Target, a DUF3006 family protein from Halobacteria: MPETYTAVLDRFEESTAVLLLEQDGEQVEEMNVARDMLPRAGRHQDAIFELEISDETVSLRYREQDTEQRRTDAQSRFDRLSTELPDERSGTE

Starting antibody Fv: VH: QVQLQQSAAELARPGASVKMSCKASGYRFRFHKMHWIKQRPGQGLEWIGYILPLFGYTEYNQKFRDKTTLTADKSSSTAYMQLSSLTSEDSAVYYCARGDSKDLVFDYWGQGTLVTVSA VL: QAVVTQESALTTSPGETVTLTCRSSTGAITESNGANWVQEKPDHLFTGLIGGTSNLMPGVPARFSGSLIGDKAALTITGAQTEDEAIYFCALLIGNNWVFGGGTKLTVL

Folding the sequences together gives this model.
């Protein structure tokens, strides 16, 4: 069976992208890849990729929908917390 | 425990090529940069370049681009450096060193491979 | 072509605090240069000490620390020990290249 990881872009350092590898929702490793190996749409912090490694192939695929879902979930949690505080501007709706 | 074991010393004539190895253990070789560094007697250290083994991506110091070829074999966790068209200027000790980001670069080093180029 | 300059030699005594410096010909050293400090002991034994200016590598004694002082990167040994006698190199990321200094030979008498 191929090894599979979720990879989250943490940062760029010059020509290198630093990805945080996750399994079962837990960060398990850092991985470096060339910036140019990433599709242009995924060259931003928090972009989500699927990494598959087999004996004969390696693939790193950008997951646009997962990236937006994780961003949307984080924003929704923030908006709910802001609405619960009496003197803060509401982020509900 | 992280270990980098380099191949034995090389004696070569001008114009020849040599290929040396750096076998890694104790970490996930394929996910991390492997750097190569040159040390000539009485000289400091010169950075040659690195390889990212998973996809075979390389970066070179421009000074060494036409002199060196970096490769890696993920299945044996071994990085390679080939020096071509050898001259006396290539006589040096060559090191592999692990490192990824500016925060943790050159943390573990191999023992070095001595290359002697003699007419 | 960037040049990284270090003191050629320094002498200290056991228990003393000593600071080694690293300067770049391209200007003031910042965090983006990722200053690294590497120790060379006899028989070509290289060990990483500090990365990213101030990050102590695992297993390195706490007496070693890294910082930026003015325009320079610095390695400080607080309470030097006789086994700290070695050559110390700094390395800076300048553009896409790592550039090593010439090394400082530290003698502990």
């Amino acid at each position: 069976m191929p090894e599979t990881y979720t990879a989250v872009l943490d940062r760029f350092e010059e020509s290198t992208a630093v990805l945080l590898l996750e399994q079962d929702g837990e960060q398990v490793e850092e991985m470096n890849v060339a910036r140019d190996m990433l599709p242009r749409a995924g060259r931003h912090q928090d972009a989500i990729f699927e990494l598959e490694i087999s004996d004969e192939t390696v693939s790193l695929r950008y997951r646009e929908q997962d990236t937006e879902q994780r961003r949307t979930d984080a924003q929704s949690r923030f908006d709910r917390l802001s609405t619960e505080l009496p003197d803060e501007r509401s982020g509900t709706e | 425990q992280v270990q980098l074991q380099q191949s034995a010393a090389e004696l070569a004539r001008p114009g020849a090529s040599v290929k040396m190895s750096c076998k890694a253990s104790g970490y996930r070789f394929r996910f991390h940069k492997m750097h190569w560094i040159k040390q000539r007697p009485g000289q400091g250290l010169e950075w040659i370049g690195y390889i990212l083994p998973l996809f075979g991506y390389t970066e070179y110091n421009q000074k060494f681009r036409d002199k060196t070829t970096l490769t890696a074999d993920k299945s044996s966790s071994t990085a390679y450096m080939q020096l071509s068209s050898l001259t006396s200027e290539d006589s040096a000790v060559y090191y592999c060193a692990r490192g990824d980001s500016k925060d943790l670069v050159f943390d573990y080093w191999g023992q070095g491979t001595l290359v002697t180029v003699s007419a | 072509q960037a040049v990284v300059t270090q003191e050629s030699a320094l002498t200290t005594s056991p228990g003393e605090t000593v600071t080694l410096t690293c300067r770049s010909s391209t200007g003031a050293i910042t965090e983006s240069n990722g200053a690294n400090w590497v120790q060379e002991k006899p028989d070509h034994l290289f060990t990483g000490l500090i990365g990213g200016t101030s990050n102590l590598m695992p297993g390195v004694p706490a007496r070693f620390s890294g910082s930026l002082i003015g325009d320079k990167a610095a390695l400080t040994i607080t309470g030097a020990q006789t086994e700290d006698e070695a050559i110390y190199f700094c390395a800076l990321l300048i553009g896409n290249n790592w550039v090593f200094g010439g090394g400082t030979k530290l003698t502990v008498l």

The site lies mostly on the target's strands, where a hydrophobic patch (Tyr5, Leu21, Met31, Val33, Ile53, Val58 and helical Met37) is accompanied by acidic Glu3, Glu13, Glu14 and Glu29. Numbering is sequential along each chain. Nothing here is measured: structures and binding effects alike are a model's predictions.

## Step 1: CDR-H1 and H2

The heavy-chain edits are Arg28→Phe and Glu59→Ser. The old residues hydrogen-bond to target Tyr5 and Ser15, respectively. Computed binding goes down sharply, so the starting design remains the baseline. The variant has no reliable pose, perhaps for lack of those polar contacts.

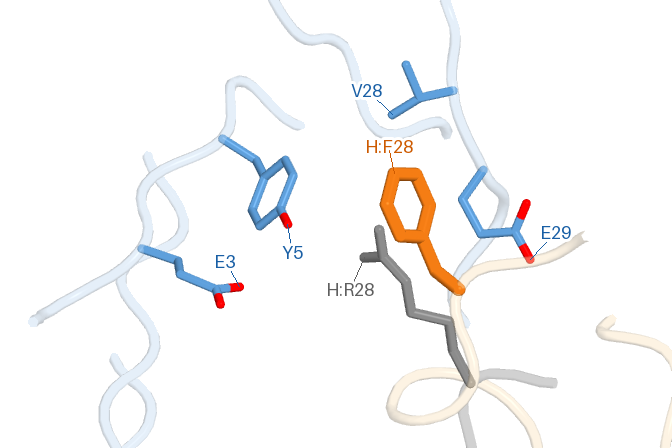
Heavy-chain Arg28→Phe (old side chain gray, new orange), with target Glu3, Tyr5 and Glu29 in blue. These views use one predicted model apiece and draw its polar contacts as dashes; some don't hold up in repeat predictions, and the text doesn't count them.

## Step 2: CDR-H1 and H2

Heavy-chain Phe31→Leu accompanies Leu52→Gly. Phe31 rests against target Tyr5, Leu21, Glu29, Met31 and Ile53 and shares a backbone hydrogen bond with Asn32; Leu52 meets target Asn32 and Val33. The variant is far inferior by the score and cannot be confidently placed. Both edits probably leave hydrophobic surface uncovered.

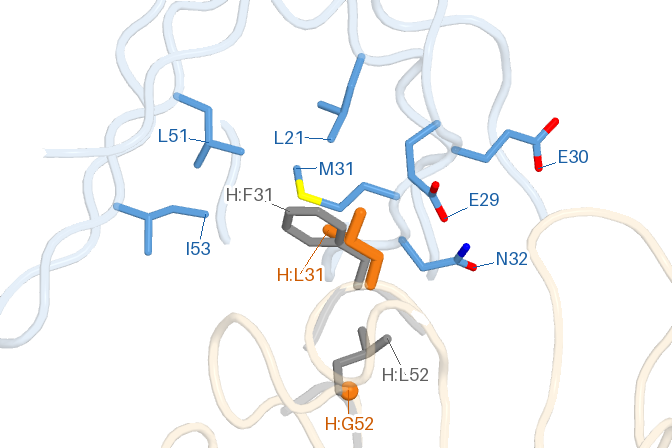
Heavy-chain Phe31→Leu and Leu52→Gly, overlaid on the baseline pose, with target Leu21, Met31 and Asn32.

## Step 3: CDR-H1 and L3

This step pairs heavy-chain Lys33→Pro with light-chain Asn96→Asp. The lysine touches and hydrogen-bonds to target Thr16, while the asparagine grazes target Glu14 and Ser15. Computed binding goes down, and the pose is uncertain. Proline may strain the loop, or the acidic site may repel aspartate.

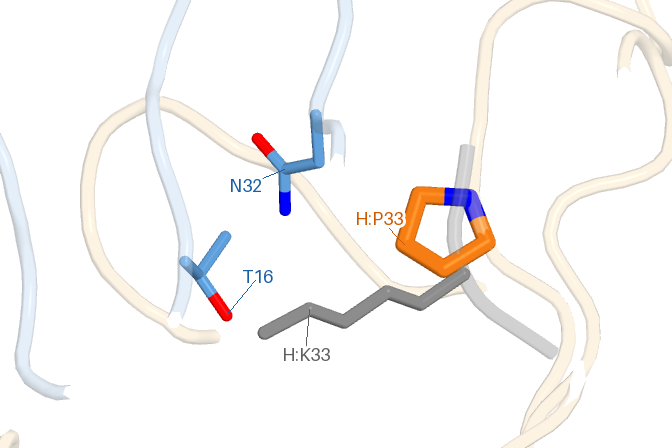
Heavy-chain Lys33→Pro, with target Thr16 and Asn32.

## Step 4: CDR-H1 and H3

Heavy-chain Lys33→Asn replaces the same partner of target Thr16, and heavy-chain Leu104→Phe changes a residue without lasting contacts. The result is far superior by the score, and both edits enter the baseline.

Asn33 only brushes target Asn32, and Phe104 stays unengaged. Heavy-chain Arg28 trades target Tyr5 for a salt bridge with Glu29. Heavy-chain Leu52 gains target Met31, while heavy-chain Phe31 loses that contact and its backbone hydrogen bond. The loops may settle more favorably, but neither edit can be credited alone.

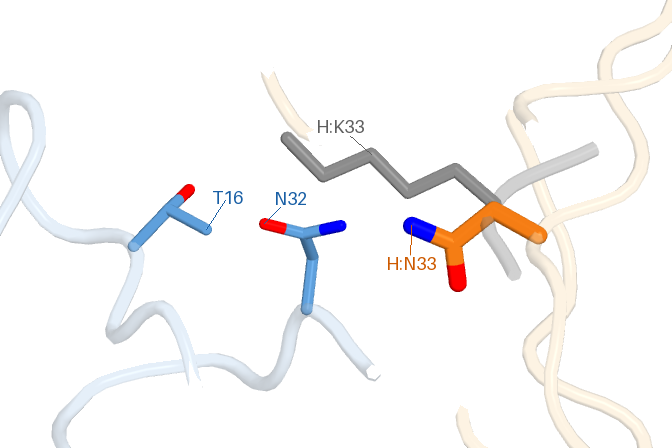
Heavy-chain Lys33→Asn, with target Thr16 and Asn32.

## Step 5: CDR-L3

Light-chain Leu93→Lys and Asn96→Thr replace a leucine lying against target Glu14 and an asparagine hydrogen-bonded to target Ser15. Computed binding is about level, and the baseline stands. Lys93 hydrogen-bonds to target Thr16, whereas Thr96 scarcely reaches Ser15. The effects may cancel, or both may be small.

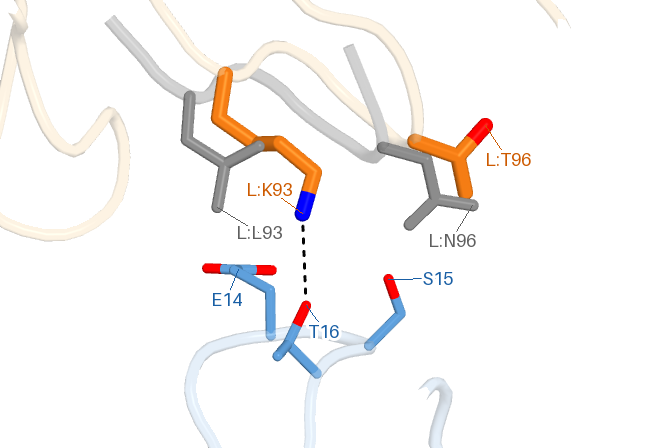
Light-chain Leu93→Lys and Asn96→Thr, with target Glu14, Ser15 and Thr16.

## Step 6: CDR-H2 and H3

The heavy-chain edits are Leu52→Gly and Asp100→Ser. Leu52 sits against target Met31, and Asp100 skims target Glu30. Computed binding goes down steeply. Ser100 keeps the faint contact, but Gly52 holds nothing steadily, and heavy-chain Phe31 and Phe55 repack. Lost hydrophobic bulk or a looser backbone at position 52 is a plausible cause.

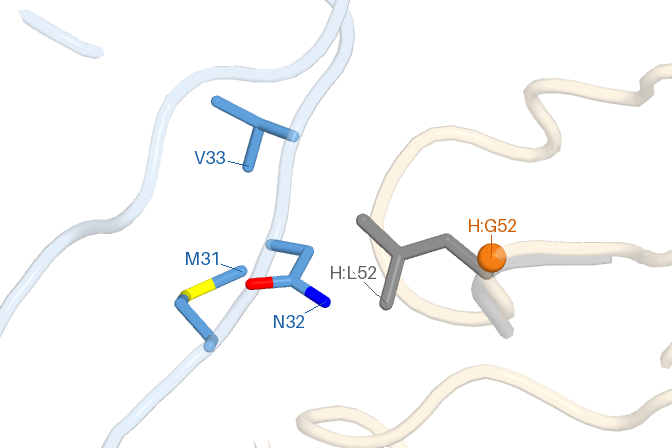
Heavy-chain Leu52→Gly, with target Met31, Asn32 and Val33.

## Step 7: CDR-H2

Heavy-chain Leu54→Pro comes with Tyr57→Arg. Leu54 nestles among target Met31, Leu51, Ile53 and Val58, and Tyr57 covers target Ala34 and Met37. By the score, this pair is far inferior. No dependable pose emerges; proline may distort the loop, and arginine may suit nonpolar partners poorly.

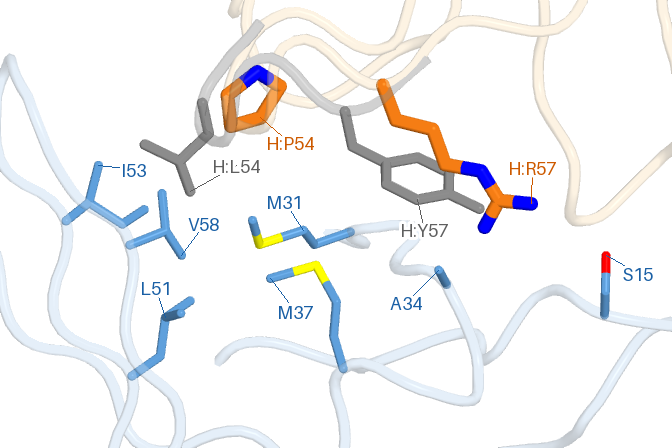
Heavy-chain Leu54→Pro and Tyr57→Arg, with target Met31, Ala34, Met37 and Val58.

## Step 8: CDR-H1 and H2

Heavy-chain Phe31→Ile now joins Tyr57→Arg. The phenylalanine contacts target Tyr5, Leu21, Glu29 and Ile53, the tyrosine target Ala34 and Met37. Computed binding goes far down, with the pose unresolved. Branched isoleucine may not replace a flat ring, though the arginine could explain the loss by itself.

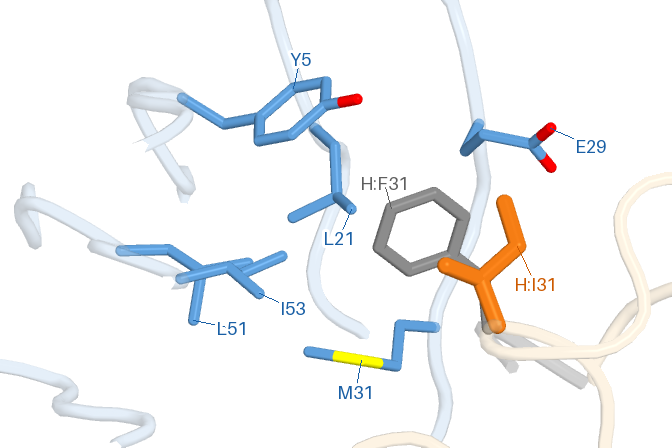
Heavy-chain Phe31→Ile, overlaid on the baseline pose, with target Tyr5, Leu21 and Ile53.

## Step 9: CDR-H2

The heavy-chain edits are Leu52→Phe and Phe55→Ala. Both old residues touch target Met31, and Phe55 also reaches target Met37 and Val58. The variant is about equal by the score and is not kept.

The pose shifts: Phe52 lies against target Leu21 and Met31, Ala55 makes only glancing contact, and heavy-chain Phe31 loses target Leu21 and Ile53. The added ring may compensate for the one removed.

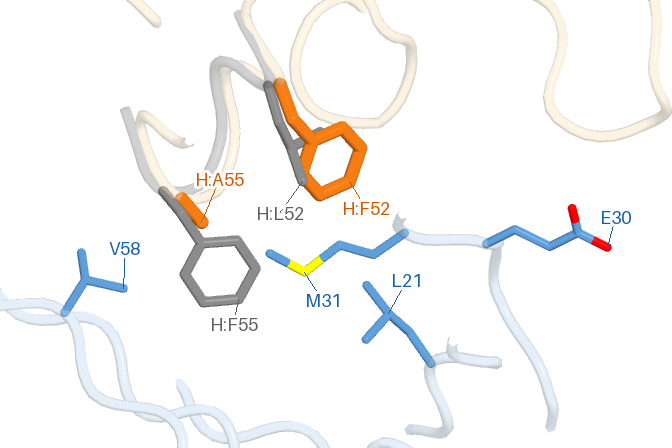
Heavy-chain Leu52→Phe and Phe55→Ala, the old binder overlaid on the new pose, with target Leu21, Met31 and Val58.

## Step 10: CDR-H1

Heavy-chain Phe31→His and Asn33→Asp alter the ring beside target Tyr5, Leu21, Glu29 and Ile53 and a light contact with target Asn32. Computed binding goes down heavily, and placement is unreliable. Histidine may be too polar for the patch, and aspartate adds negative charge at an acidic site.

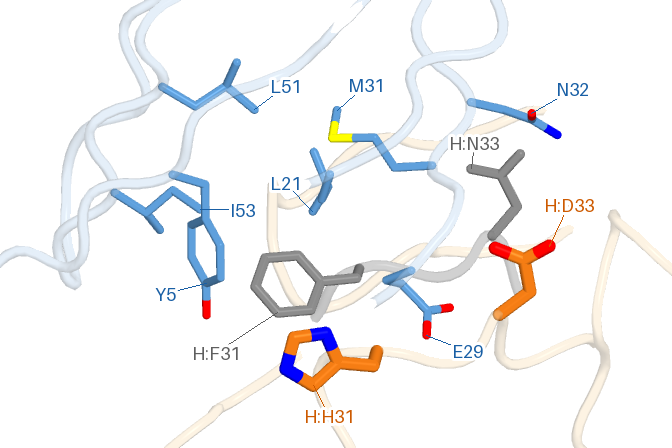
Heavy-chain Phe31→His and Asn33→Asp, with target Tyr5, Leu21, Glu29 and Asn32.

## Step 11: CDR-H2 and L3

Heavy-chain Phe55→Leu is paired with light-chain Gly95→Asn. The ring covers target Met31, Met37 and Val58, and the glycine grazes target Glu14. The pair is inferior by the score. Leu55 keeps target Met37 and Val58 but loses Met31, while Asn95 finds no stable partner. Thinner hydrophobic coverage may be responsible.

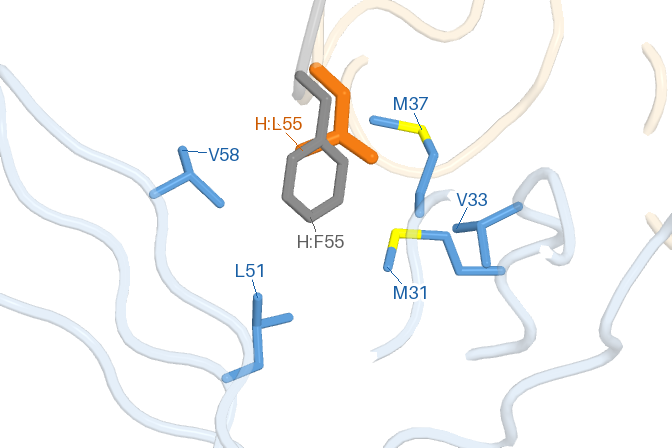
Heavy-chain Phe55→Leu, with target Met31, Met37 and Val58.

## Step 12: CDR-H1 and H2

Heavy-chain Phe31→Trp and Leu54→Trp enlarge residues that share target Ile53 and between them cover much of the hydrophobic patch. The variant proves far inferior by the score, with no trustworthy pose. One or both tryptophans are probably too bulky.

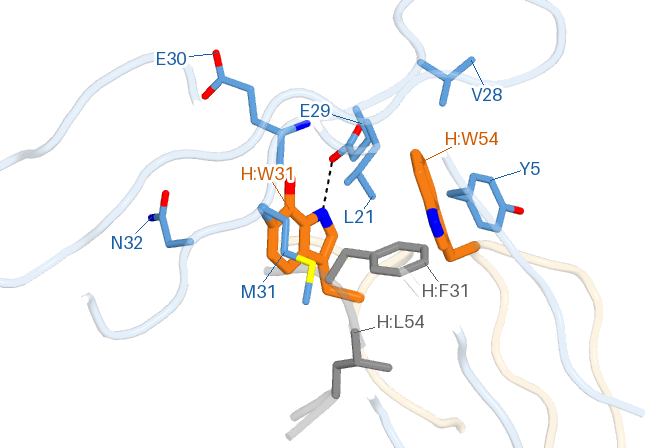
Heavy-chain Phe31→Trp and Leu54→Trp, with target Tyr5, Leu21, Glu29 and Met31.

## Step 13: CDR-H2 and L3

Heavy-chain Leu52→Val and light-chain Leu93→Arg replace leucines touching target Met31 and Glu14, respectively. Computed binding goes down sharply. Val52 merely brushes target Asn32, and Arg93 skims target Glu13, Glu14 and Thr16. Heavy-chain Tyr57 and Lys102 lose some packing, and heavy-chain Asp100 sits near like-charged target Glu30. Valine's shorter reach may contribute, as may that repulsion.

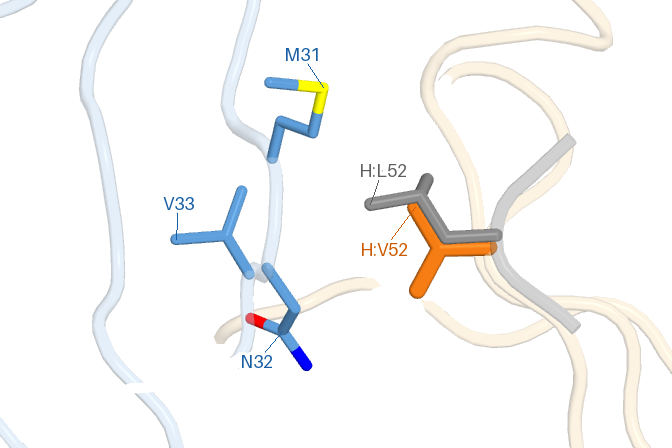
Heavy-chain Leu52→Val, with target Met31, Asn32 and Val33.

## Step 14: CDR-H2 and H3

The heavy-chain edits are Phe55→Arg and Ser101→His. Phe55 rests on target Met31, Met37 and Val58, while Ser101 just reaches target Glu30 and Asn32. By the score the result is far inferior, and its pose is uncertain. Placing a charge on the hydrophobic patch is a likely cost, though histidine may also matter.

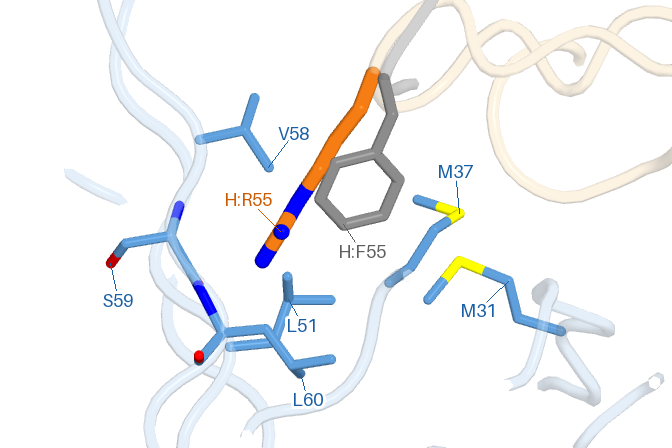
Heavy-chain Phe55→Arg, overlaid on the baseline pose, with target Met31, Met37 and Val58.

## Step 15: CDR-H3 and L3

Heavy-chain Asp107→Lys accompanies light-chain Leu93→Lys. The aspartate has no persistent target contact, and the leucine leans on target Glu14. Computed binding goes up, and both edits join the baseline.

Lys93 again hydrogen-bonds to target Thr16, while Lys107 remains unengaged. Added positive charge plausibly complements the acidic target. The level result with Lys93 in step 5 hints at a role for Lys107, but neither edit is tested alone.

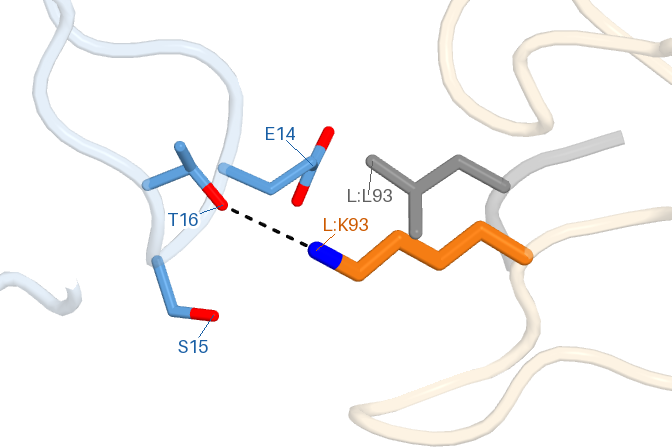
Light-chain Leu93→Lys, with target Glu14, Ser15 and Thr16.

## Step 16: CDR-L1 and L3

The light-chain edits are Gly34→Ser, at a position without steady contacts, and Asn96→Thr, at the hydrogen bond to target Ser15. Computed binding is essentially unchanged, so neither is kept. Ser34 gains no partner and Thr96 only grazes target Ser15, suggesting that this bond matters little.

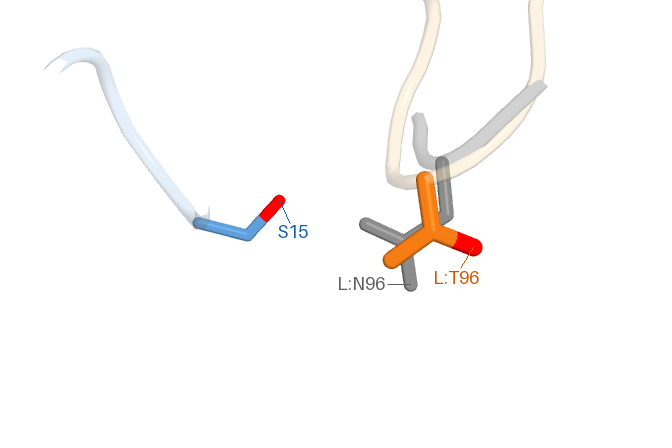
Light-chain Asn96→Thr, with target Ser15.

## The resulting design

Best design overall: VH: QVQLQQSAAELARPGASVKMSCKASGYRFRFHNMHWIKQRPGQGLEWIGYILPLFGYTEYNQKFRDKTTLTADKSSSTAYMQLSSLTSEDSAVYYCARGDSKDFVFKYWGQGTLVTVSA VL: QAVVTQESALTTSPGETVTLTCRSSTGAITESNGANWVQEKPDHLFTGLIGGTSNLMPGVPARFSGSLIGDKAALTITGAQTEDEAIYFCALKIGNNWVFGGGTKLTVL

It carries heavy-chain Lys33→Asn, Leu104→Phe and Asp107→Lys with light-chain Leu93→Lys. It is far superior to the start by the score, and its interface is confidently predicted.

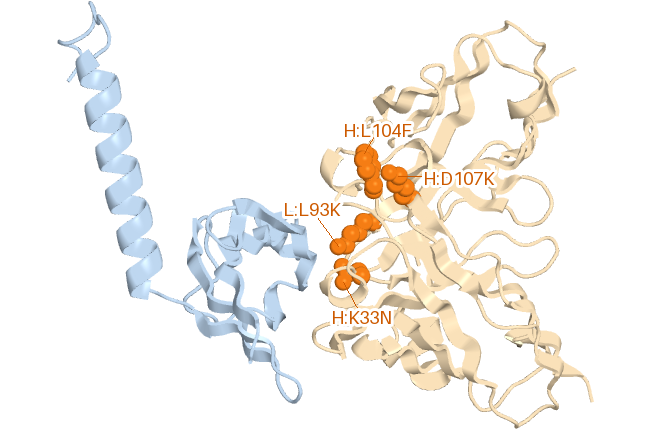
The final complex, target pale blue and binder pale orange, with side chains that differ from the start as orange spheres.

## What the predictions favor

The predictions favor a hydrophobic core of heavy-chain residues: Phe31 against target Tyr5, Leu21 and Ile53, with Leu52, Leu54, Phe55 and Tyr57 over the surface around target Met31, Met37 and Val58. Position 31 appears to prefer phenylalanine, and 52 at least leucine's reach. The ring at 55 is given up without cost only when 52 gains one.

Around that core, they favor basic and polar side chains. Heavy-chain Arg28, Arg30 and Lys102 form salt bridges with target Glu29, Glu3 and Glu13, respectively. Heavy-chain Asn33 hydrogen-bonds to the backbone of target Asn32, and light-chain Lys93 to target Thr16.

Because all edits come in pairs, single-position preferences remain inferences. The changes to avoid appear to be uncompensated shrinking of the core, tryptophan or charge within it, proline in the contacting loops, and extra acidic residues.